# An antibody Fv against a Bacillota DUF1904 protein

The binder covered a patch of a DUF1904 domain-containing protein from Bacillota, made up of a helix end, the glycine-containing turn after it and neighbouring loops.

Target sequence: MPQLRFHGVKKEQIKKFSKDLVDELATLIGCPRDHFVLEAIGSNYIFDGEEIEGYPFIEFAWFDRGLEVQDSAAQIVTKHIKSVGYHEVEVAFMVYETRKYYENGQHY

Starting heavy and light variable domains: VH: EVQLQQSGAELVRAGSSVKMSCKASGYTFTSYLMNWVKQRPGQGLEWIGYILPDTGGAKYNEKFKGKTTLTVDKSSSTAYMQLRSLTSEDSAVYFCARLIYTFDMLSSDYWGQGTTLTVSS VL: DIQMTQTTSSLSASLGDRVTISCRASQDVHNFLNWYQQKPDGTVSLLIYYASRLQSGVPSRFSGSGSGTDYSLTISNLEQEDIATYFCQQAYYYPFTFGGGTKLEIK

This is the structural model for those sequences.
């Protein structure tokens, strides 16, 4: 179940591209659309004692599908975020291990 | 009770096109991907591609990308595969199979009976 | 493309035997490995997924093992209905690729 956590991207912008983003990722990964979780994370950014404006940082949490799929997924996410006006986009992949992922008290 | 019923055998001339069907029953058609696999006589299996029935999105083995078009009709729960510019290399049995996504891998858990295509020169 | 190699193309065994079919990948496929059975009439069914997980409805005499590049399918207590061709398939790298198959016959 891929989980995308969006920092520094407005909730209304995520809503605008979410359907197309999930369509492309579902085709790439071979994962049904309803397996995707998208979260808009509210973040306060601090630099040198001041609040500053954040930047797009996306955590893509999944069970690993290899570097080729990972690169394509990062490109797809980046494209959609840039399409709503962001210039710099960072994507980080978080890989779950089956023995460390629990559903209803049971690991995979 | 999951069943994938494929269209009948085809005998076609080289250079033409063919479109074969795979009708699904016993499950929610739009909840699973549909896979397509080629088997030449006496040879192994080749993955052609898959299609997402709810969106029509498809992913192809690059070897088949110019040869093959995958489509679906959601209202009839039917997947289609079109092969174009047929040659003798396209003579094979073609399977549709339902894809499941388990532990982040894809597996074909139910297979159609296969459609035999013979391409005459 | 990832090459999947089943070096034994044909295998003959007696009823009740324990049979092991090998499959080697040209690089690590991270246990994203399926085993399929194709009966003589052409019907195909899934036996094993994720290298070692038994598909529902498959007899427990079938088992899968291995990791990395080396995988095996084992059939214990061989039965007449096990006459078939067995294919491994990796599902980690696109395009997905199959082994050449191992045809099992019973003496």
């Amino acid at each position: 179940m891929p989980q995308l956590r969006f920092h520094g991207v407005k909730k209304e912008q995520i809503k605008k591209f979410s359907k197309d983003l999930v369509d492309e990722l579902a085709t790439l990964i071979g994962c049904p659309r309803d397996h995707f979780v998208l979260e808009a994370i509210g973040s306060n950014y601090i630099f040198d004692g001041e609040e500053i404006e954040g930047y797009p940082f996306i955590e893509f949490a999944w069970f690993d599908r290899g570097l080729e799929v990972q690169d394509s997924a990062a490109q797809i996410v980046t494209k959609h975020i840039k399409s709503v006006g962001y210039h710099e986009v960072e994507v980080a992949f978080m890989v779950y291990e089956t023995r460390k992922y629990y559903e209803n008290g049971q690991h995979y | 009770e999951v069943q994938l019923q494929q269209s009948g055998a085809e005998l076609v001339r080289a250079g033409s096109s063919v479109k074969m069907s795979c009708k699904a029953s016993g499950y929610t058609f739009t909840s699973y991907l549909m896979n397509w696999v080629k088997q030449r006589p006496g040879q192994g299996l080749e993955w052609i591609g898959y299609i997402l029935p709810d969106t029509g999105g498809a992913k192809y083995n690059e070897k088949f990308k110019g040869k093959t078009t995958l489509t679906v009709d959601k209202s009839s729960s039917t997947a289609y595969m079109q092969l174009r510019s047929l040659t003798s290399e396209d003579s094979a049995v073609y399977f549709c199979a339902r894809l499941i996504y388990t532990f982040d891998m894809l597996s074909s858990d139910y297979w159609g009976q296969g459609t035999t295509l013979t391409v005459s020169s | 493309d990832i090459q999947m190699t089943q070096t034994t193309s044909s295998l003959s065994a007696s009823l009740g035997d324990r049979v092991t079919i090998s499959c080697r990948a040209s690089q690590d496929v991270h246990n994203f490995l399926n085993w399929y059975q194709q009966k003589p009439d052409g019907t195909v069914s899934l036996l094993i997924y994720y290298a070692s997980r038994l598909q529902s409805g498959v007899p427990s005499r079938f088992s899968g093992s291995g990791s990395g590049t080396d995988y095996s399918l084992t059939i214990s207590n061989l039965e007449q209905e096990d006459i078939a061709t067995y294919f491994c398939q990796q599902a980690y790298y696109y395009p997905f690729t199959f082994g050449g198959g191992t045809k099992l016959e019973i003496k």

Residues are numbered sequentially along each chain, not by an antibody scheme. All structures and effects on binding described here came from computation rather than experiment.

## The rim and the loop contacts

The first design combined heavy Asp54Tyr with light Tyr94Gln. Asp54 had grazed target Arg33, while Tyr94 had hydrogen-bonded to Arg65 and the Leu28 and Ile29 backbone and rested on Val69. The pair was predicted to bind more weakly than the start. No reliable pose emerged, and either the lost charge or the lost ring could have been responsible.

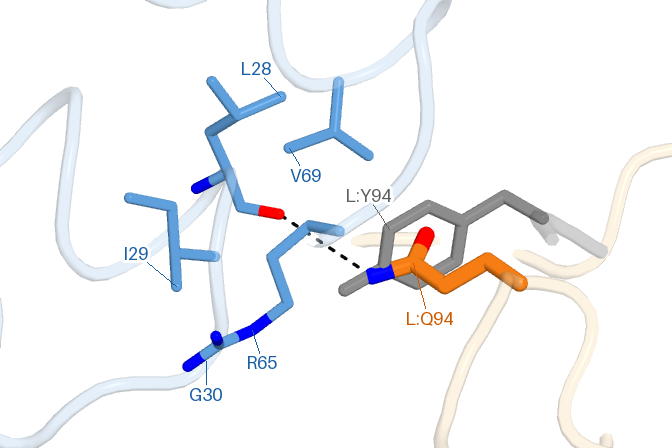
Light Tyr94Gln near target Leu28, Ile29, Arg65 and Val69, with the old side chain gray, the new one orange and target residues blue. Only one of the repeated predictions is pictured each time, with dashes for its possible hydrogen bonds; the text goes by what most predictions agree on, which may be fewer bonds.

Heavy Asp54Glu, made alone, lengthened the acid at the edge of target Arg33. Predicted binding was weaker, and the pose was uncertain. Since the charge was kept, side-chain length may have mattered.

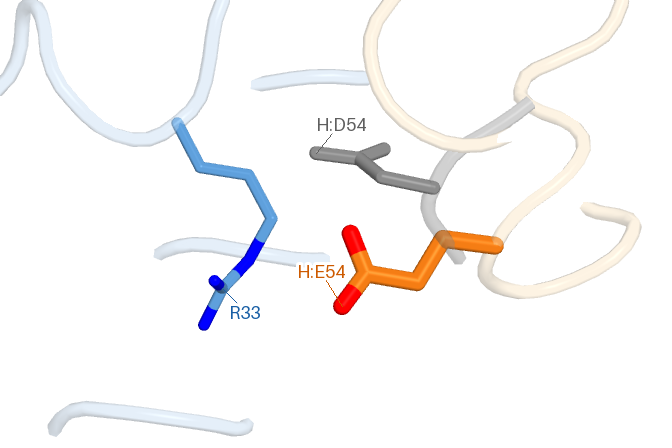
Heavy Asp54Glu beside target Arg33.

Heavy Asp104Lys reversed the charge of a residue that lay against target Phe63 and hydrogen-bonded to its backbone. This design was predicted to bind more weakly and had no dependable pose. Lysine cannot accept a hydrogen bond as aspartate does, and nearby target Arg65 might have repelled it.

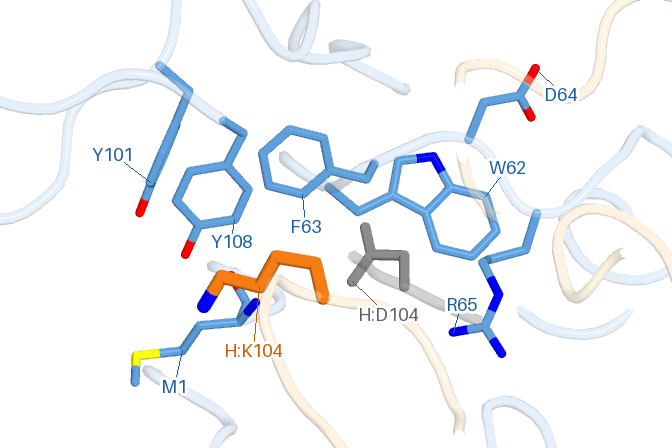
Heavy Asp104Lys near target Met1, Phe63, Asp64 and Arg65.

Heavy Ser31Lys and Tyr50Leu came together. Ser31 had only brushed target Pro32, whereas Tyr50 had covered Gly30 and hydrogen-bonded to the backbone of Thr27, Leu28 and Gly30. Modelled binding weakened, leaving the pose unresolved. Leucine's lack of a hydroxyl was a plausible cause, though the lysine may have contributed.

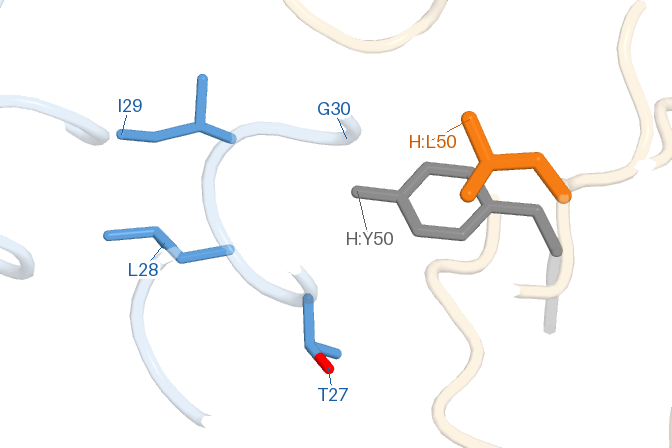
Heavy Tyr50Leu beside target Thr27, Leu28, Ile29 and Gly30.

Next, heavy Thr55Asp was paired with light Tyr92His. Thr55 had leaned on target Arg33, and Tyr92 had lain along Arg65 and Gly66, hydrogen-bonding to Asp64 and the Gly66 backbone. The prediction was for weaker binding. Without a trustworthy pose, the two effects could not be separated.

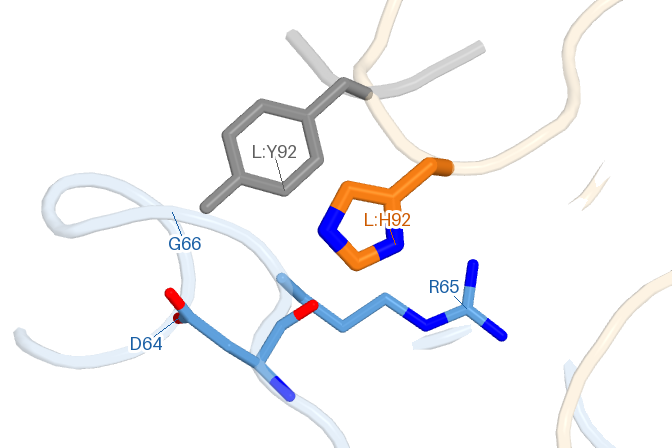
Light Tyr92His near target Asp64, Arg65 and Gly66.

Heavy Ala58Leu enlarged a residue just within reach of target Thr27, while heavy Asp104Ile replaced the acid bonded to the Phe63 backbone. Together they were predicted to bind more weakly, with no clear pose. Both replacements of Asp104 had now accompanied a setback, suggesting a role for its carboxylate, although Leu58 clouded this case.

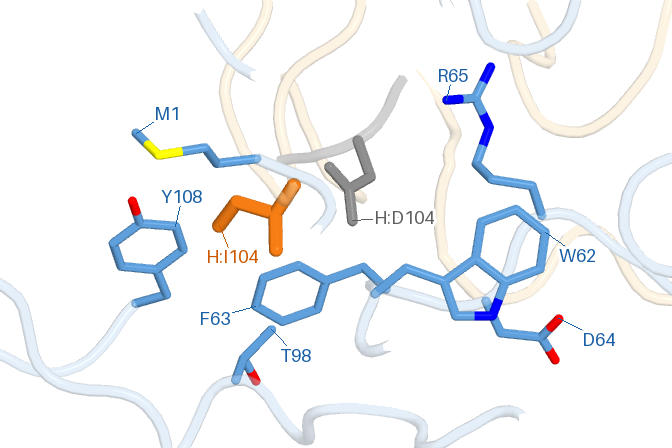
Heavy Asp104Ile near target Met1, Phe63, Asp64 and Arg65.

## The Gly30 turn and its surroundings

Heavy Leu33Phe put a ring where leucine had touched target Gly30 and Pro32. It was predicted to bind more tightly and became the running best. Phe33 lay against Thr27, Gly30 and Cys31, probably because a flat ring suits the backbone that glycine leaves exposed. Heavy Asp104 gained hydrogen bonds to target Met1 and Arg65, and heavy Thr55 reached Asp23. Meanwhile heavy Leu52 lost target Ala26 and Thr27, and heavy Tyr101 lost Ile29.

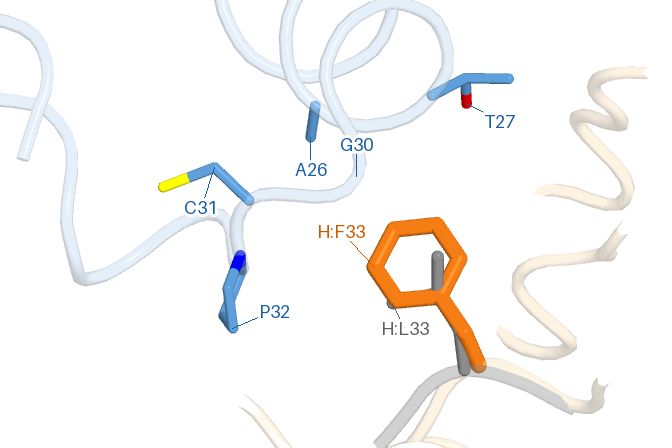
Heavy Leu33Phe against target Thr27, Gly30, Cys31 and Pro32.

On that background, heavy Phe33Gln and Leu106His replaced two hydrophobic residues that both touched target Gly30. Predicted binding was far weaker than for the running best, and no convincing pose was found. Two polar replacements may have left the turn poorly covered.

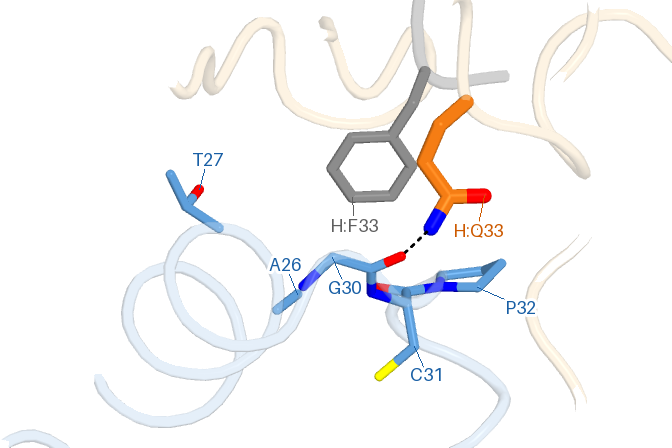
Heavy Phe33Gln near target Thr27, Gly30, Cys31 and Pro32.

Heavy Phe103Leu and Leu106Thr altered the residues resting on target Tyr108 and Gly30, respectively. The design was predicted to bind about as tightly as the running best and was not kept. Leu103 nestled among target Met1, Phe63, Tyr101 and Tyr108, and Thr106 hydrogen-bonded to Arg65. Losses elsewhere, including the bond from heavy Asp104 to target Met1, may have offset these gains.

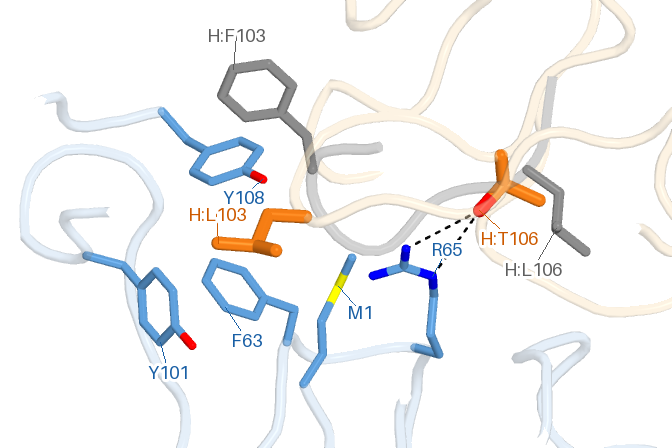
Heavy Phe103Leu and Leu106Thr near target Met1, Phe63, Arg65, Tyr101 and Tyr108, with the old binder laid onto the new pose.

Heavy Phe103Leu, at the contact with target Tyr108, was tried again with heavy Gly57Ser, where glycine had skimmed Thr27. This time the model predicted much weaker binding and gave no reliable pose. Leu103 had been tolerated alongside Thr106, so suspicion fell on Ser57, whose loop may need glycine's flexibility.

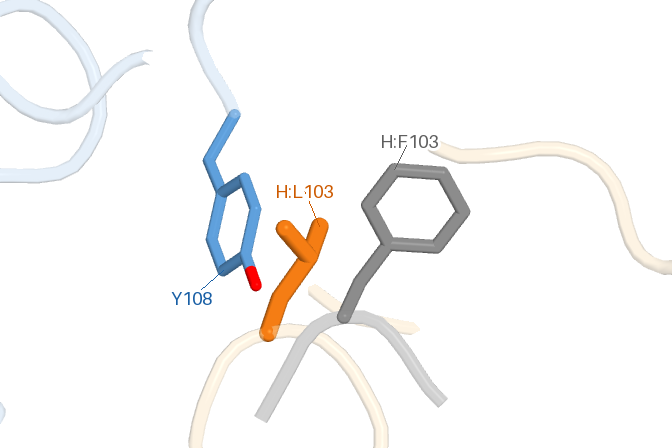
Heavy Phe103Leu beside target Tyr108.

Heavy Phe33Lys and light Tyr94Leu exchanged two rings, the first covering target Thr27, Gly30 and Cys31, the second touching Val69 and bonded to the Ile29 backbone. They were predicted to bind far more weakly, and the pose was indeterminate. Burying a charge against the turn would probably be costly, but Leu94 could share the blame.

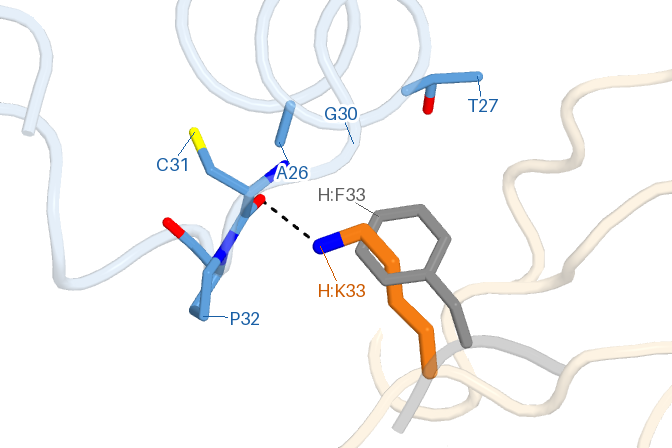
Heavy Phe33Lys near target Thr27, Gly30, Cys31 and Pro32.

Heavy Phe33His alone placed a smaller, more polar ring at the same contact with the target's turn. Weaker binding was predicted, again without a settled pose. Aromaticity alone seemed insufficient, with a larger, more hydrophobic ring preferred.

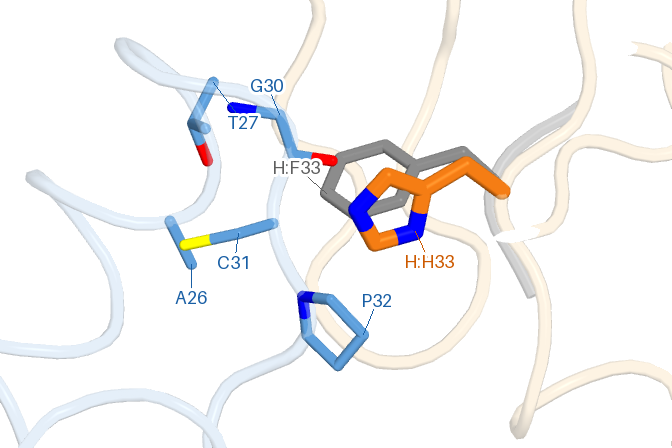
Heavy Phe33His near target Thr27, Gly30, Cys31 and Pro32.

## The light chain edge and the central contacts

Light Tyr92His returned as a single substitution. In the running best, Tyr92 made only glancing contact with target Asp64 and Arg65. The design was predicted to bind more tightly and was carried forward. His92 sat against Asp64 and hydrogen-bonded to its backbone, while heavy Phe33 lost contact with Thr27. The shorter ring apparently fitted this loop better, so its earlier setback may have reflected heavy Thr55Asp or the different background.

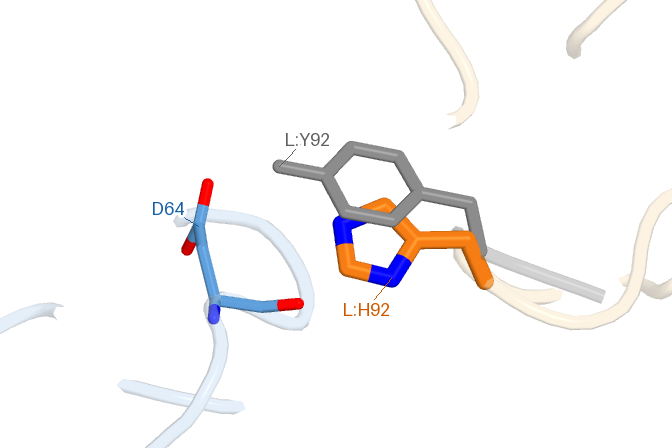
Light Tyr92His beside target Asp64.

Heavy Phe33Tyr added a hydroxyl to the ring now on target Gly30, Cys31 and Pro32, and light Tyr94Phe removed one from the residue touching Val69 and bonded to the Ile29 backbone. Tighter binding was predicted, making this the running best. Tyr33 kept Gly30 and Pro32 covered and hydrogen-bonded to the Ala26 and Cys31 backbone, while Phe94 rested on Ile29. Heavy Leu52 regained target Ala26 and Thr27, and heavy Lys59 bonded to the Leu28 backbone. The new hydroxyl plausibly satisfied exposed backbone groups, but neither substitution was tested alone.

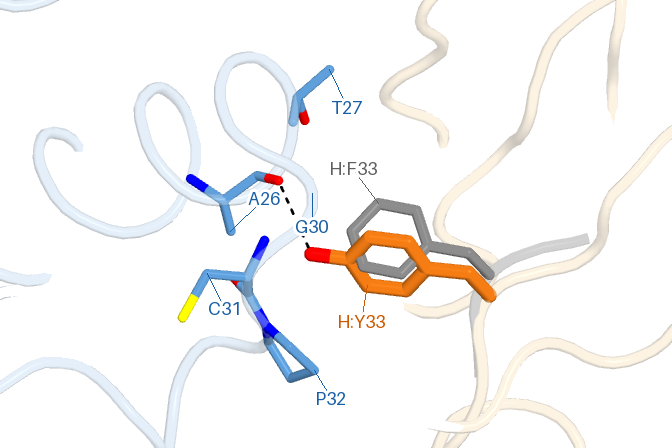
Heavy Phe33Tyr against target Ala26, Gly30, Cys31 and Pro32.

Heavy Leu99Ala and Ile100Met changed two CDR-H3 residues with no persistent target contact. The pair was predicted to bind more tightly and was retained. Neither new residue steadily touched the target, so contacts did not explain the gain; an effect on loop shape was possible.

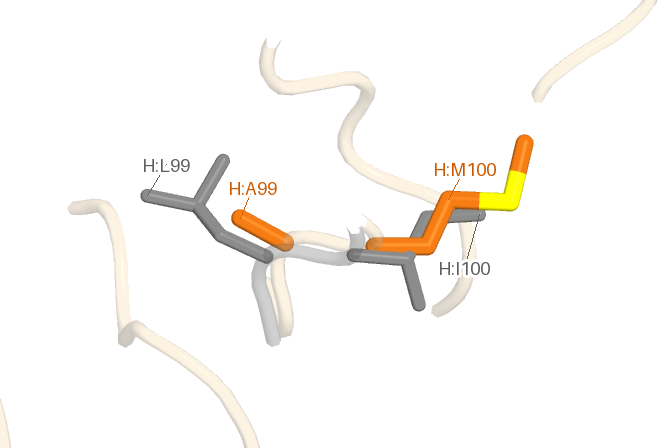
Heavy Leu99Ala and Ile100Met, with no target residue close enough to be drawn.

Heavy Tyr101Leu replaced a ring lying on target Cys31, Pro32 and His35. Predicted binding became far weaker, and the substitution was dropped. Leucine touched the same three residues, so the contacts left the loss unexplained, though a broad ring may have covered them more closely.

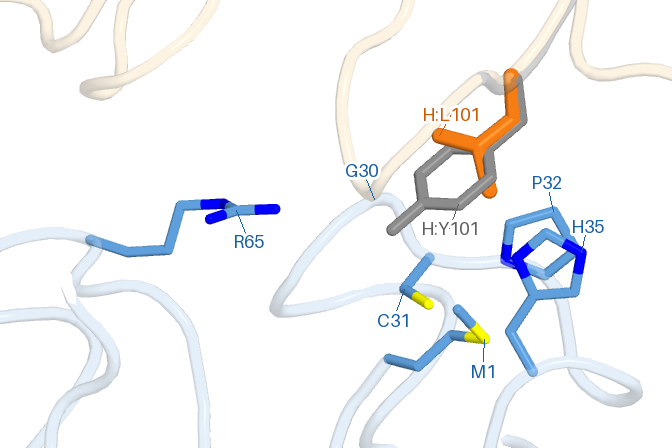
Heavy Tyr101Leu against target Cys31, Pro32 and His35.

## The whole interface

The best design carried heavy Leu33Tyr, Leu99Ala and Ile100Met with light Tyr92His and Tyr94Phe. It was predicted to bind far more tightly than the start, and its interface was modelled with confidence.

Its sequences were: VH: EVQLQQSGAELVRAGSSVKMSCKASGYTFTSYYMNWVKQRPGQGLEWIGYILPDTGGAKYNEKFKGKTTLTVDKSSSTAYMQLRSLTSEDSAVYFCARAMYTFDMLSSDYWGQGTTLTVSS VL: DIQMTQTTSSLSASLGDRVTISCRASQDVHNFLNWYQQKPDGTVSLLIYYASRLQSGVPSRFSGSGSGTDYSLTISNLEQEDIATYFCQQAHYFPFTFGGGTKLEIK

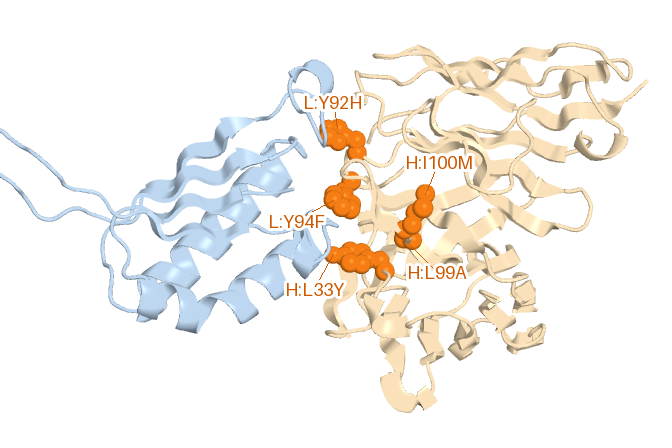
The final complex, with the target pale blue, the binder pale orange and side chains that differ from the start as orange spheres.

The predictions favored large aromatic side chains around the target's Ala26 to Pro32 stretch. Tyrosines at heavy 33 and 50 covered Gly30 and hydrogen-bonded to backbone, heavy Tyr101 covered Cys31, Pro32 and His35, and light Phe94 met Ile29. Histidine at light 92 suited the backbone of target Asp64. Aspartates were preferred at heavy 54 and 104, where they ended in salt bridges with target Arg33 and Arg65, respectively. Heavy 103 supplied a hydrophobic contact with target Tyr108, and alanine with methionine was favored at heavy 99 and 100.

The clearest things to avoid, on these predictions, were histidine at heavy 33, glutamate at heavy 54, lysine at heavy 104 and leucine at heavy 101. Paired substitutions also argued, less firmly, against glutamine or lysine at heavy 33, replacing heavy Tyr50 or Gly57, and removing the ring at light 94.